Design review of a minibinder against BrxF

The target is the BREX-3 system P-loop-containing protein BrxF, from Bacillaceae.

Target sequence: MSLRKQLETNIEAIKGQRYQFLLLSFQANIKSKITVALKEVGASTFNLNLLLANKLKELPISKRKRAVKDILREALNEVKDEVVYFERIEYLFDEELNQDPLKLFEYLSGNKVLLINWPGDVRVNGLSYGTPGHPEYYQVDGYQDHLVAL

Starting binder sequence: MNLSDLTNEEMRAELEAIIEVRPSVTLMFDGEAMTPRQVLKLLDEGETEIAFVYVVRYKERIKALRRR

Structure prediction before any mutation:
């Protein structure tokens, strides 16, 4: 099955679910093929690292946490496409932002289907990002129904 | 392509300021913990996104430390 067909199949399946987002897990060597497949399914691409950095750079650190949801929702409202891809999300794990990325994706999904480049590890019964002991370390149980290994 | 509003000179200056104060602080990018000196090297190689994000995250922390 082609990458395009795999994406299409999973997108259609997730539209019937409560939270319309998918976590894409893939090796770096197929990144360009994934990029082509994302264009084929009509996904608009966001670099969340750059979007957040551009919007937050003028805010004091104490105000950045509260601005994240509105910044992202406003950006999503400005695009026409029904499918959106978040290609870089590592800023969401920033200790100072104090975000729960999976809960954030639940909040942002609904009007659009979100495809997310998952930068962390996939575990038997959960997800993780970073190294234990690092301030950005994140661990959550569940979400297997949202995971697409490509 | 330049994906940030800051010039490379501006990002370099900010990274050097971070190195002065917090040389061992790291951020995770692409599965790696990166120090500001490693980020400065990546900026010199044309990787502007990591440098920009690093600078935005730590710029206010360094200012607050200097004001104390």
């Amino acid at each position: 099955m082609s990458l395009r067909k795999q994406l299409e199949t999973n997108i259609e399946a997730i539209k019937g679910q409560r939270y319309q987002f998918l976590l894409l897990s893939f090796q770096a060597n197929i990144k360009s093929k994934i990029t082509v497949a994302l264009k084929e399914v009509g996904a608009s691409t966001f670099n969340l690292n750059l979007l957040l950095a551009n919007k937050l750079k003028e805010l004091p650190i104490s105000k950045r946490k509260r601005a994240v949801k509105d910044i992202l929702r406003e950006a999503l409202n400005e695009v026409k496409d029904e499918v959106v891809y978040f290609e870089r999300i590592e800023y969401l794990f920033d200790e100072e932002l104090n975000q729960d990325p999976l809960k954030l994706f639940e909040y942002l999904s609904g009007n659009k289907v979100l495809l997310i480049n998952w930068p962390g590890d996939v575990r038997v019964n959960g997800l993780s990002y970073g190294t234990p002991g690092h301030p950005e370390y994140y661990q959550v149980d569940g979400y297997q129904d949202h995971l697409v290994a490509l | 392509m330049n994906l940030s509003d800051l010039t490379n000179e501006e990002m370099r200056a900010e990274l050097e300021a971070i190195i002065e104060v917090r040389p061992s602080v790291t951020l995770m990018f692409d599965g790696e913990a990166m120090t500001p000196r490693q980020v400065l090297k990546l900026l010199d190689e044309g990787e502007t996104e990591i440098a920009f994000v690093y600078v935005v995250r730590y710029k206010e922390r360094i200012k607050a430390l200097r004001r104390r």

All structures and binding effects described here come from computation, and none was measured.

Round 1. V56Q changes a valine in the binder's third helix that rests against the target's Ala53 and Lys57. The variant is a poorer predicted binder than the starting design, which remains the reference. Gln56 keeps Ala53 but loses Lys57, and the binder's Glu60 leaves the target's Ile61. A longer, polar side chain probably fits less snugly here.

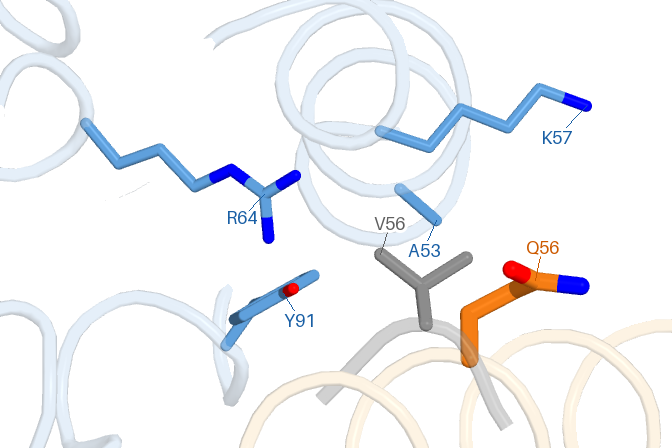
V56Q near the target's Ala53, Lys57, Arg64 and Tyr91, with the old side chain gray, the new one orange and target residues blue. Throughout, dashed lines are the polar contacts of just the one model drawn; the description keeps to bonds found in a majority of the models.

Round 2. R57Y replaces a third-helix arginine that lies against the target's Tyr91 and Asp94 and forms salt bridges with Asp94 and Glu136. The change is computed to be strongly unfavorable and is dropped. The model cannot place the variant reliably, plausibly because a rigid, neutral ring cannot pair with these carboxylates.

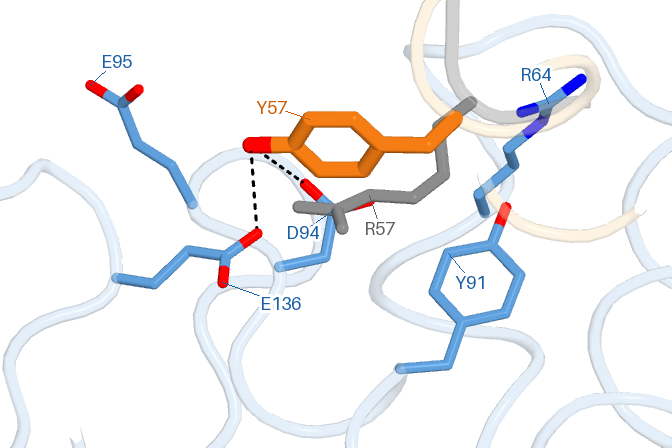
R57Y with the target's Tyr91, Asp94, Glu95 and Glu136.

Round 3. R57K alters the same binder arginine, the partner of the target's Tyr91, Asp94 and Glu136. Predicted binding is about the same, and the reference keeps arginine. Lys57 preserves both the packing and the salt bridges, suggesting that a long, positive side chain matters more than the guanidinium group itself.

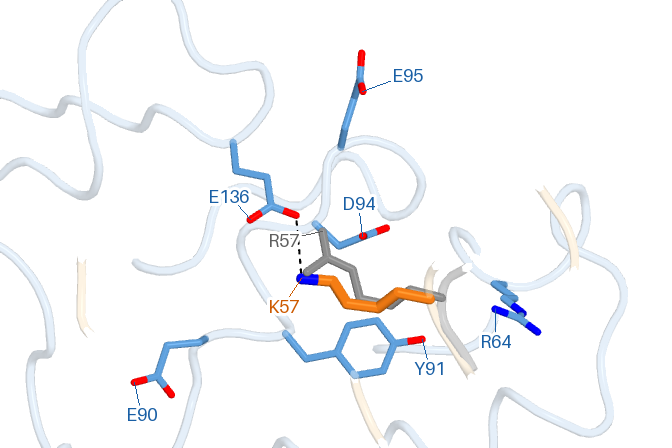
R57K with the target's Tyr91, Asp94, Glu95 and Glu136.

Round 4. D5T+M28K+R57K alters binder Arg57 again, together with loop residue Asp5, which pairs with the target's Lys57, and first-strand Met28. That methionine makes backbone hydrogen bonds to the target's Tyr129 and Glu136 and also touches Gly130 and His134. The variant is far less likely to bind, by the model, and is discarded. No dependable pose emerges. Since R57K alone is tolerated, suspicion falls on the removed charge at position 5 or the added one at 28, but their effects cannot be separated.

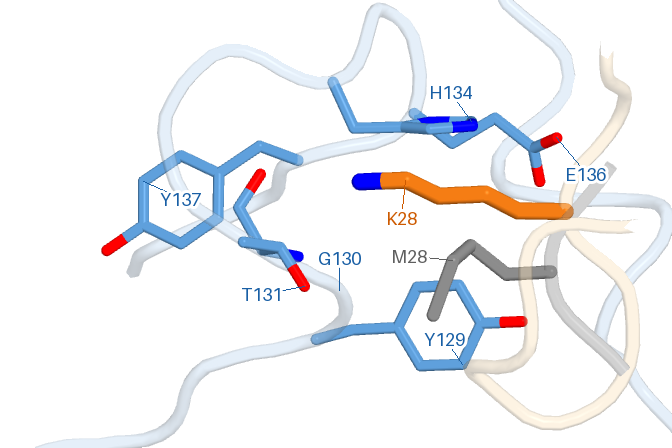
M28K, with the variant laid onto the earlier design's pose, near the target's Tyr129, Gly130, His134 and Glu136.

Round 5. E49M replaces a third-helix glutamate that hydrogen-bonds to the target's Asn47 and leans on Leu50. The result is a much poorer predicted binder, so glutamate stays. The complex has no well-defined arrangement. Methionine could offer Leu50 a nonpolar surface, but it probably cannot replace the carboxylate beside Asn47 and the nearby Arg88.

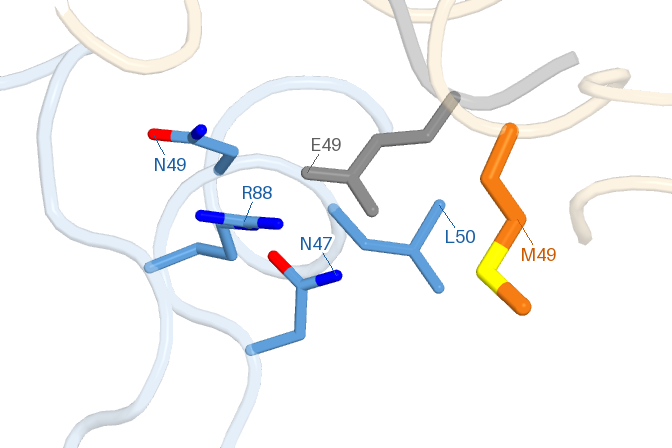
E49M with the target's Asn47, Asn49, Leu50 and Arg88.

Round 6. F52H changes a third-helix phenylalanine that covers the target's Leu50, Ala53, Asn54 and Lys57. The swap is computed to be highly unfavorable and is not kept. With the binder's position uncertain, there are no new contacts to read. The smaller, more polar ring likely covers this helical surface less well.

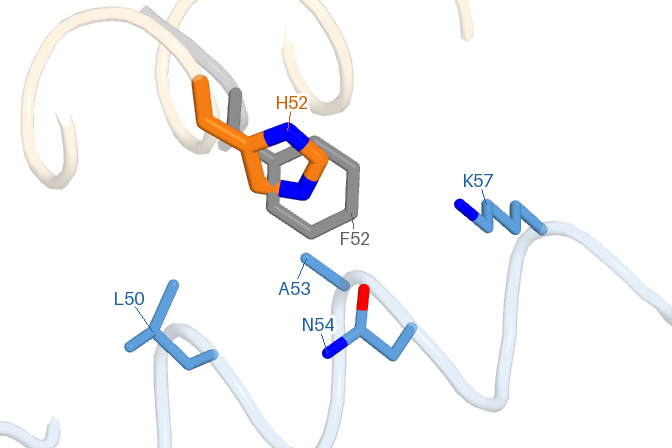
F52H with the target's Leu50, Ala53, Asn54 and Lys57.

Round 7. M28I changes the binder's strand methionine, which touches the target's Tyr129, Gly130, His134 and Glu136. This variant is far more likely to bind, by the model, and becomes the reference. Ile28 retains the backbone hydrogen bonds to Tyr129 and Glu136 and packs only against Tyr129 and His134. Elsewhere, binder Phe29 reaches the target's Arg88, and binder Arg57 adds a salt bridge to Glu95. Beta-branched residues favor strands, so isoleucine may steady the backbone pairing while remaining hydrophobic.

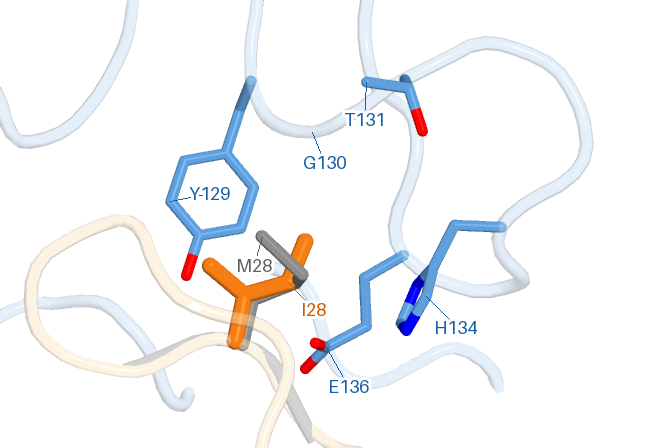
M28I with the target's Tyr129, Gly130, His134 and Glu136.

Round 8. M1S changes the binder's first residue, which has no lasting contact with the target. The variant is about as likely to bind, by the model, and is not adopted. Ser1 finds no partner either, as might be expected at a loose chain end. Binder Arg61 loses a salt bridge to the target's Glu96 without apparent cost.

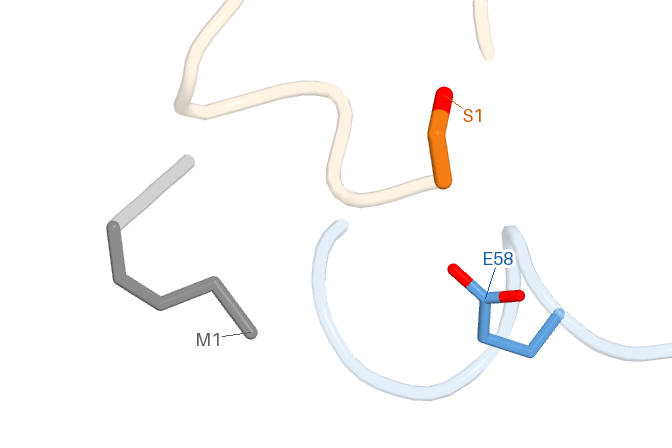
M1S, with the old binder laid onto the new pose, and the target's Glu58.

Round 9. S4G removes the side chain of a binder loop serine that has no regular partner on the target. The change is computed to be roughly neutral, leaving the reference as it is. Gly4 makes a backbone hydrogen bond to the target's Asn54, while binder Met1 and Leu3 meet its Leu51 and Leu50. Added flexibility, or binder Arg61's lost salt bridge to Glu95, may offset these gains.

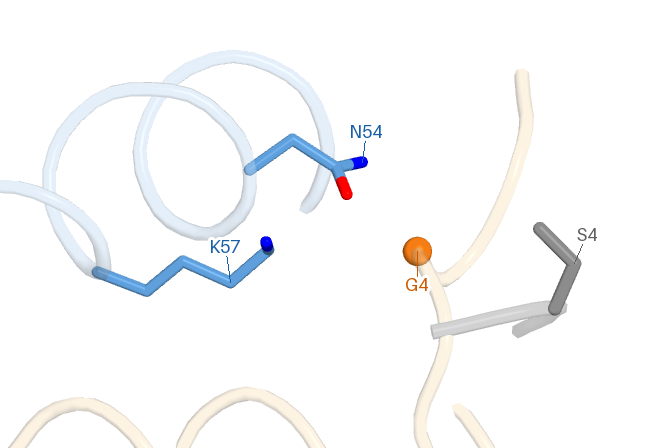
S4G, with the old binder laid onto the new pose, near the target's Asn54 and Lys57.

Round 10. F52T+V56M+Y58R changes the binder's third helix. In the current reference, Phe52 and Val56 both rest on the target's Ala53 and Lys57, with Phe52 also touching Asn54, and Val56 touching Tyr91 and making a backbone hydrogen bond to Arg64. Binder Tyr58 only grazes Glu95. The combination is a far poorer predicted binder and is set aside. Thr52 just brushes Leu50, Met56 retains only Ala53, and Arg58 has no stable contact. Lost packing is the likely cause, though no single change can be blamed.

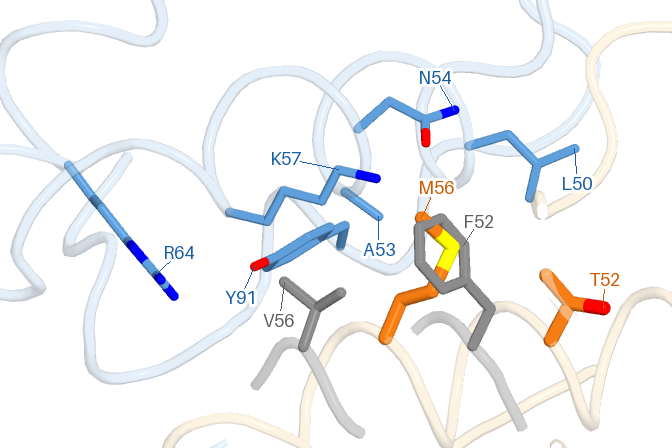
V56M and F52T with the target's Leu50, Ala53, Asn54, Lys57, Arg64 and Tyr91.

Round 11. G31R adds a side chain at a binder loop position with no consistent target contact. Predicted binding hardly moves, and the reference is unchanged. Arg31 does hydrogen-bond to the backbone of the target's Gly120 and form a salt bridge with Asp121. Such peripheral polar contacts may only repay the cost of shedding water and ordering a long side chain.

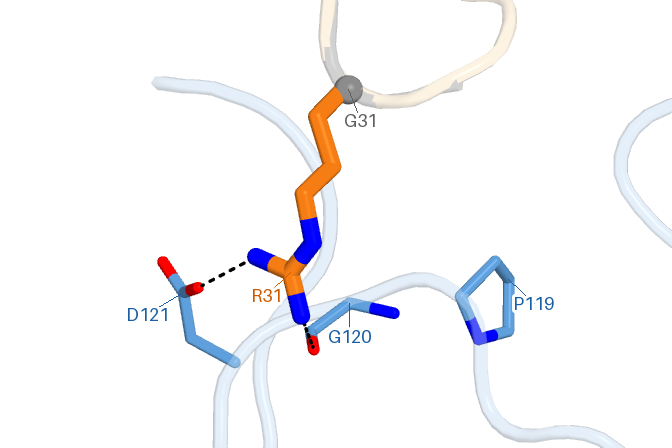
G31R with the target's Pro119, Gly120 and Asp121.

Round 12. N2D changes a binder loop asparagine that touches the target's Asn54 and makes a backbone hydrogen bond to it. The computed effect is negligible, so the reference stands. Asp2 makes only glancing contact with Asn54, which suggests that the original interaction contributes little.

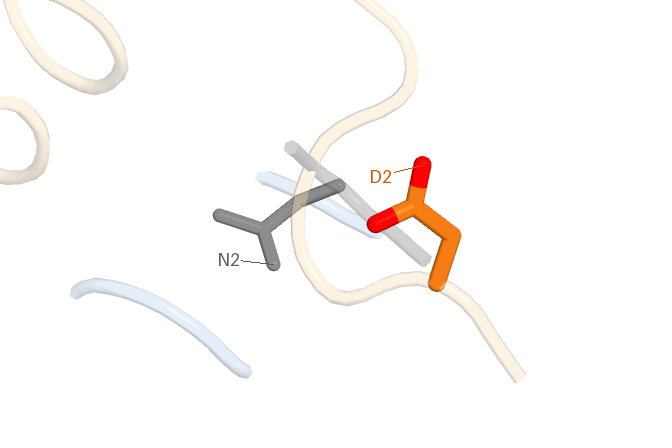
N2D, with the old binder laid onto the new pose and no target residue close enough to be drawn.

Round 13. M1R replaces the binder's terminal methionine, which holds no steady contact with the target. The variant is neither a better nor a poorer predicted binder and is not retained. Arg1 also stays unengaged, and binder Arg61 again lets go of the target's Glu96. As with serine, the side chain here seems unimportant.

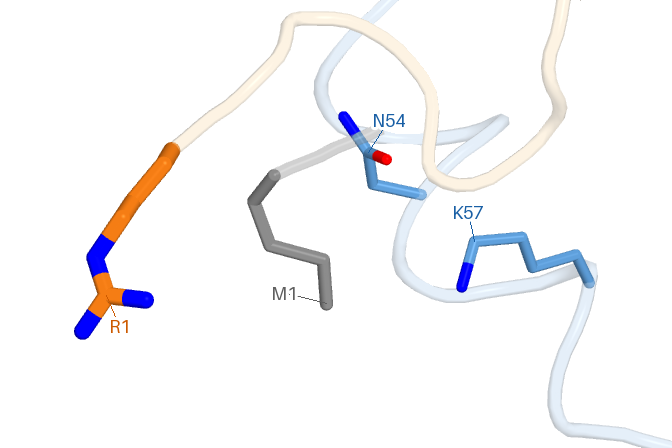
M1R with the target's Asn54 and Lys57.

Round 14. V56L enlarges the binder valine that sits against the target's Ala53, Lys57 and Tyr91 and bonds through its backbone to Arg64. The variant is much less likely to bind, by the model, and valine stays. Leu56 keeps Ala53 and Lys57 but loses Tyr91 and Arg64, while binder Phe29 and Glu49 lose contacts with the target's Arg88 and Asn49. Together with glutamine, this suggests that longer side chains upset the helix's seating, whether polar or hydrophobic.

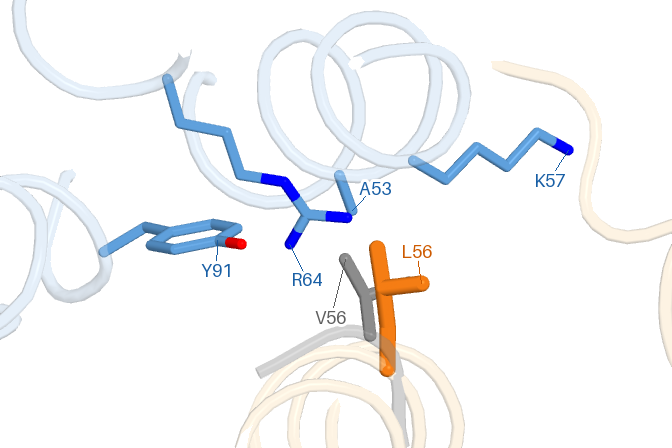
V56L with the target's Ala53, Lys57, Arg64 and Tyr91.

Round 15. R57N replaces the binder arginine that packs on the target's Tyr91 and Asp94 and now pairs with Asp94, Glu95 and Glu136. The change is computed to be unfavorable and is dropped. Asn57 manages only a hydrogen bond to Asp94, and binder Arg61 loses its salt bridges to Glu95 and Glu96. Asparagine probably lacks both the reach and the charge for this acidic patch.

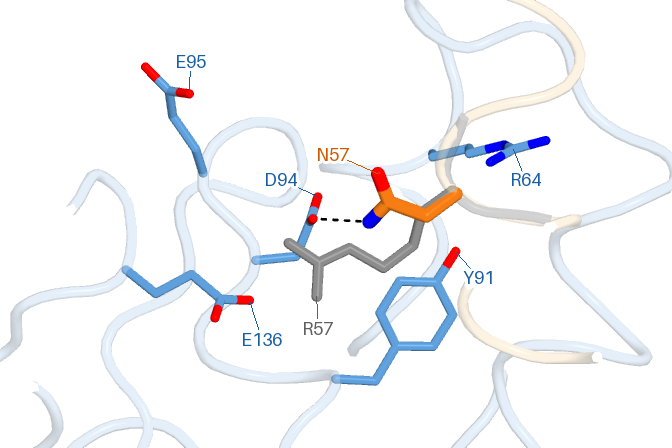
R57N with the target's Tyr91, Asp94, Glu95 and Glu136.

Round 16. R57Q changes the same binder arginine, set against the target's Tyr91 and the acidic Asp94, Glu95 and Glu136. A poorer predicted binder results, and the reference holds. Gln57 preserves the packing on Tyr91 and Asp94 but forms no salt bridge. Since lysine is tolerated in round 3 and every neutral replacement fares worse, positive charge appears to be the key property.

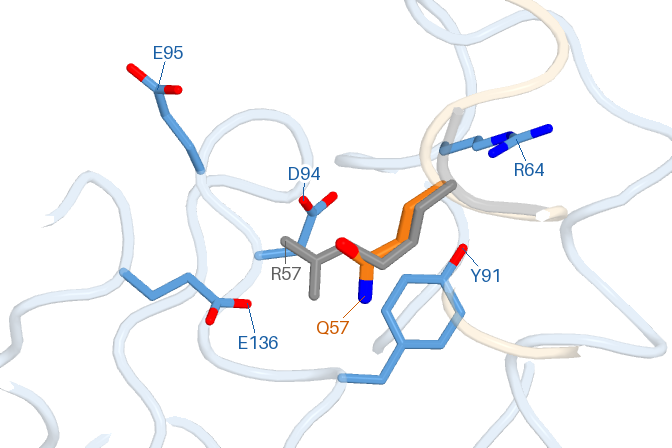
R57Q with the target's Tyr91, Asp94, Glu95 and Glu136.

Round 17. I28T changes the binder isoleucine that packs against the target's Tyr129 and His134 and makes backbone hydrogen bonds to Tyr129 and Glu136. By the model, the variant is less likely to bind, so isoleucine remains. Thr28 keeps the backbone pairing and adds a hydrogen bond to Glu136, but no longer packs on His134. Threonine is also beta-branched, so hydrophobic bulk seems to matter as well as strand preference.

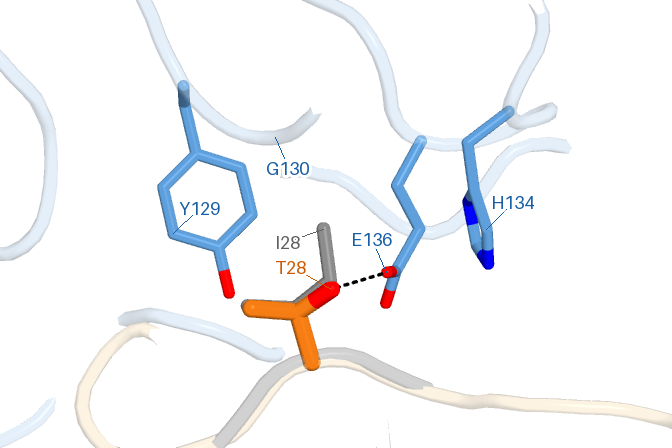
I28T with the target's Tyr129, Gly130, His134 and Glu136.

Round 18. N2D+G31R+E60P alters binder Asn2, which touches the target's Asn54, the unengaged Gly31, and third-helix Glu60, which rests on the target's Ile61. The combination is computed to be favorable and becomes the reference. Asp2 skims Asn54, Arg31 engages Gly120 and Asp121, and Pro60 stays on Ile61, now joined by binder Arg61. Binder Asp5 and Arg61 lose salt bridges to the target's Lys57 and Asp94. Proline may reshape this part of the helix usefully. N2D and G31R are each neutral alone, but E60P is not tried singly, so the gain belongs to the set.

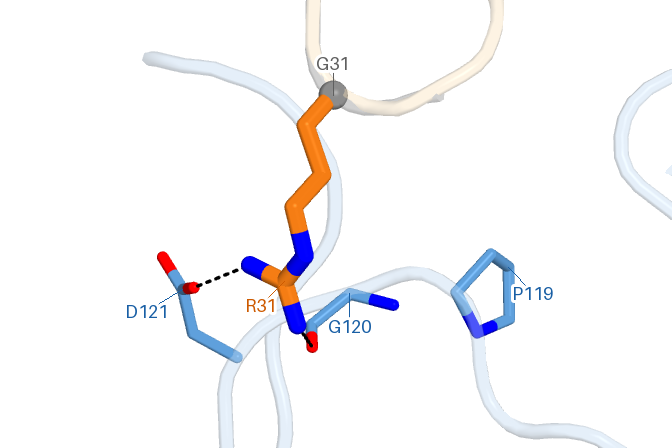
G31R with the target's Pro119, Gly120 and Asp121.

Round 19. L27A shortens a leucine in the binder's first strand that only lightly touches the target's His134 and Glu136. The variant is a better predicted binder and takes over as the reference. Ala27 merely grazes Glu136. Binder Asp5 regains its salt bridge to the target's Lys57, while binder Phe29 and Glu49 lose contacts with Arg88 and Asn49. These shifts do not clearly explain the gain.

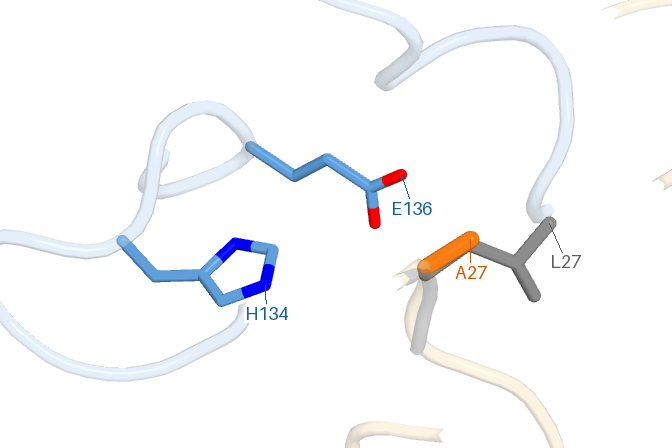
L27A with the target's His134 and Glu136.

The best design overall carries N2D+L27A+M28I+G31R+E60P. It is a far better predicted binder than the starting design, and its interface is modelled with confidence.

Final binder sequence: MDLSDLTNEEMRAELEAIIEVRPSVTAIFDREAMTPRQVLKLLDEGETEIAFVYVVRYKPRIKALRRR

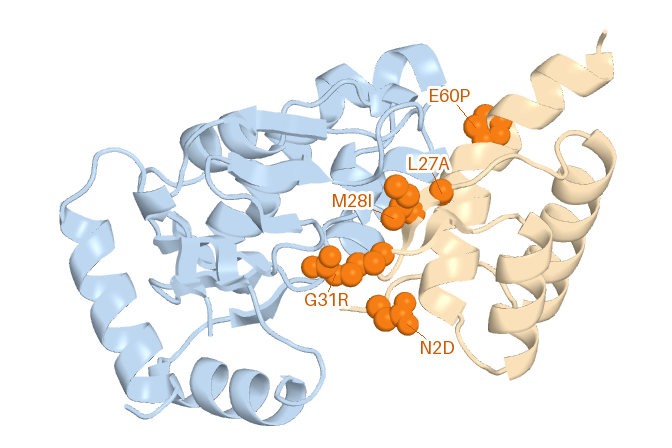
The whole final complex, with the target pale blue, the binder pale orange and the side chains that differ from the start as orange spheres.

Against BrxF, the predictions favor a binder that combines strand pairing with a closely fitted helix. Binder position 28 should make backbone hydrogen bonds to the target's Tyr129 and Glu136 and offer a branched, hydrophobic side chain to Tyr129 and His134. Isoleucine does better there than methionine or threonine, and alanine is preferred to leucine at neighboring position 27.

Along the binder's helix, the predictions favor glutamate at 49 beside the target's Asn47 and Arg88, phenylalanine at 52 over Leu50, Ala53, Asn54 and Lys57, and a compact valine at 56 against Ala53, Lys57 and Tyr91. Binder position 57 calls for a long, positive side chain, arginine or lysine, facing the target's Asp94, Glu95 and Glu136. Asp2, Arg31 and Pro60 in the binder are supported as a group, while positions 1 and 4 tolerate the changes tried.

The changes to avoid, by the model, are removing the charge at binder position 49 or 57, putting a smaller polar residue at 52, and lengthening the side chain at 56. An extra polar contact at the edge of the site is not, by itself, a reason to expect stronger binding.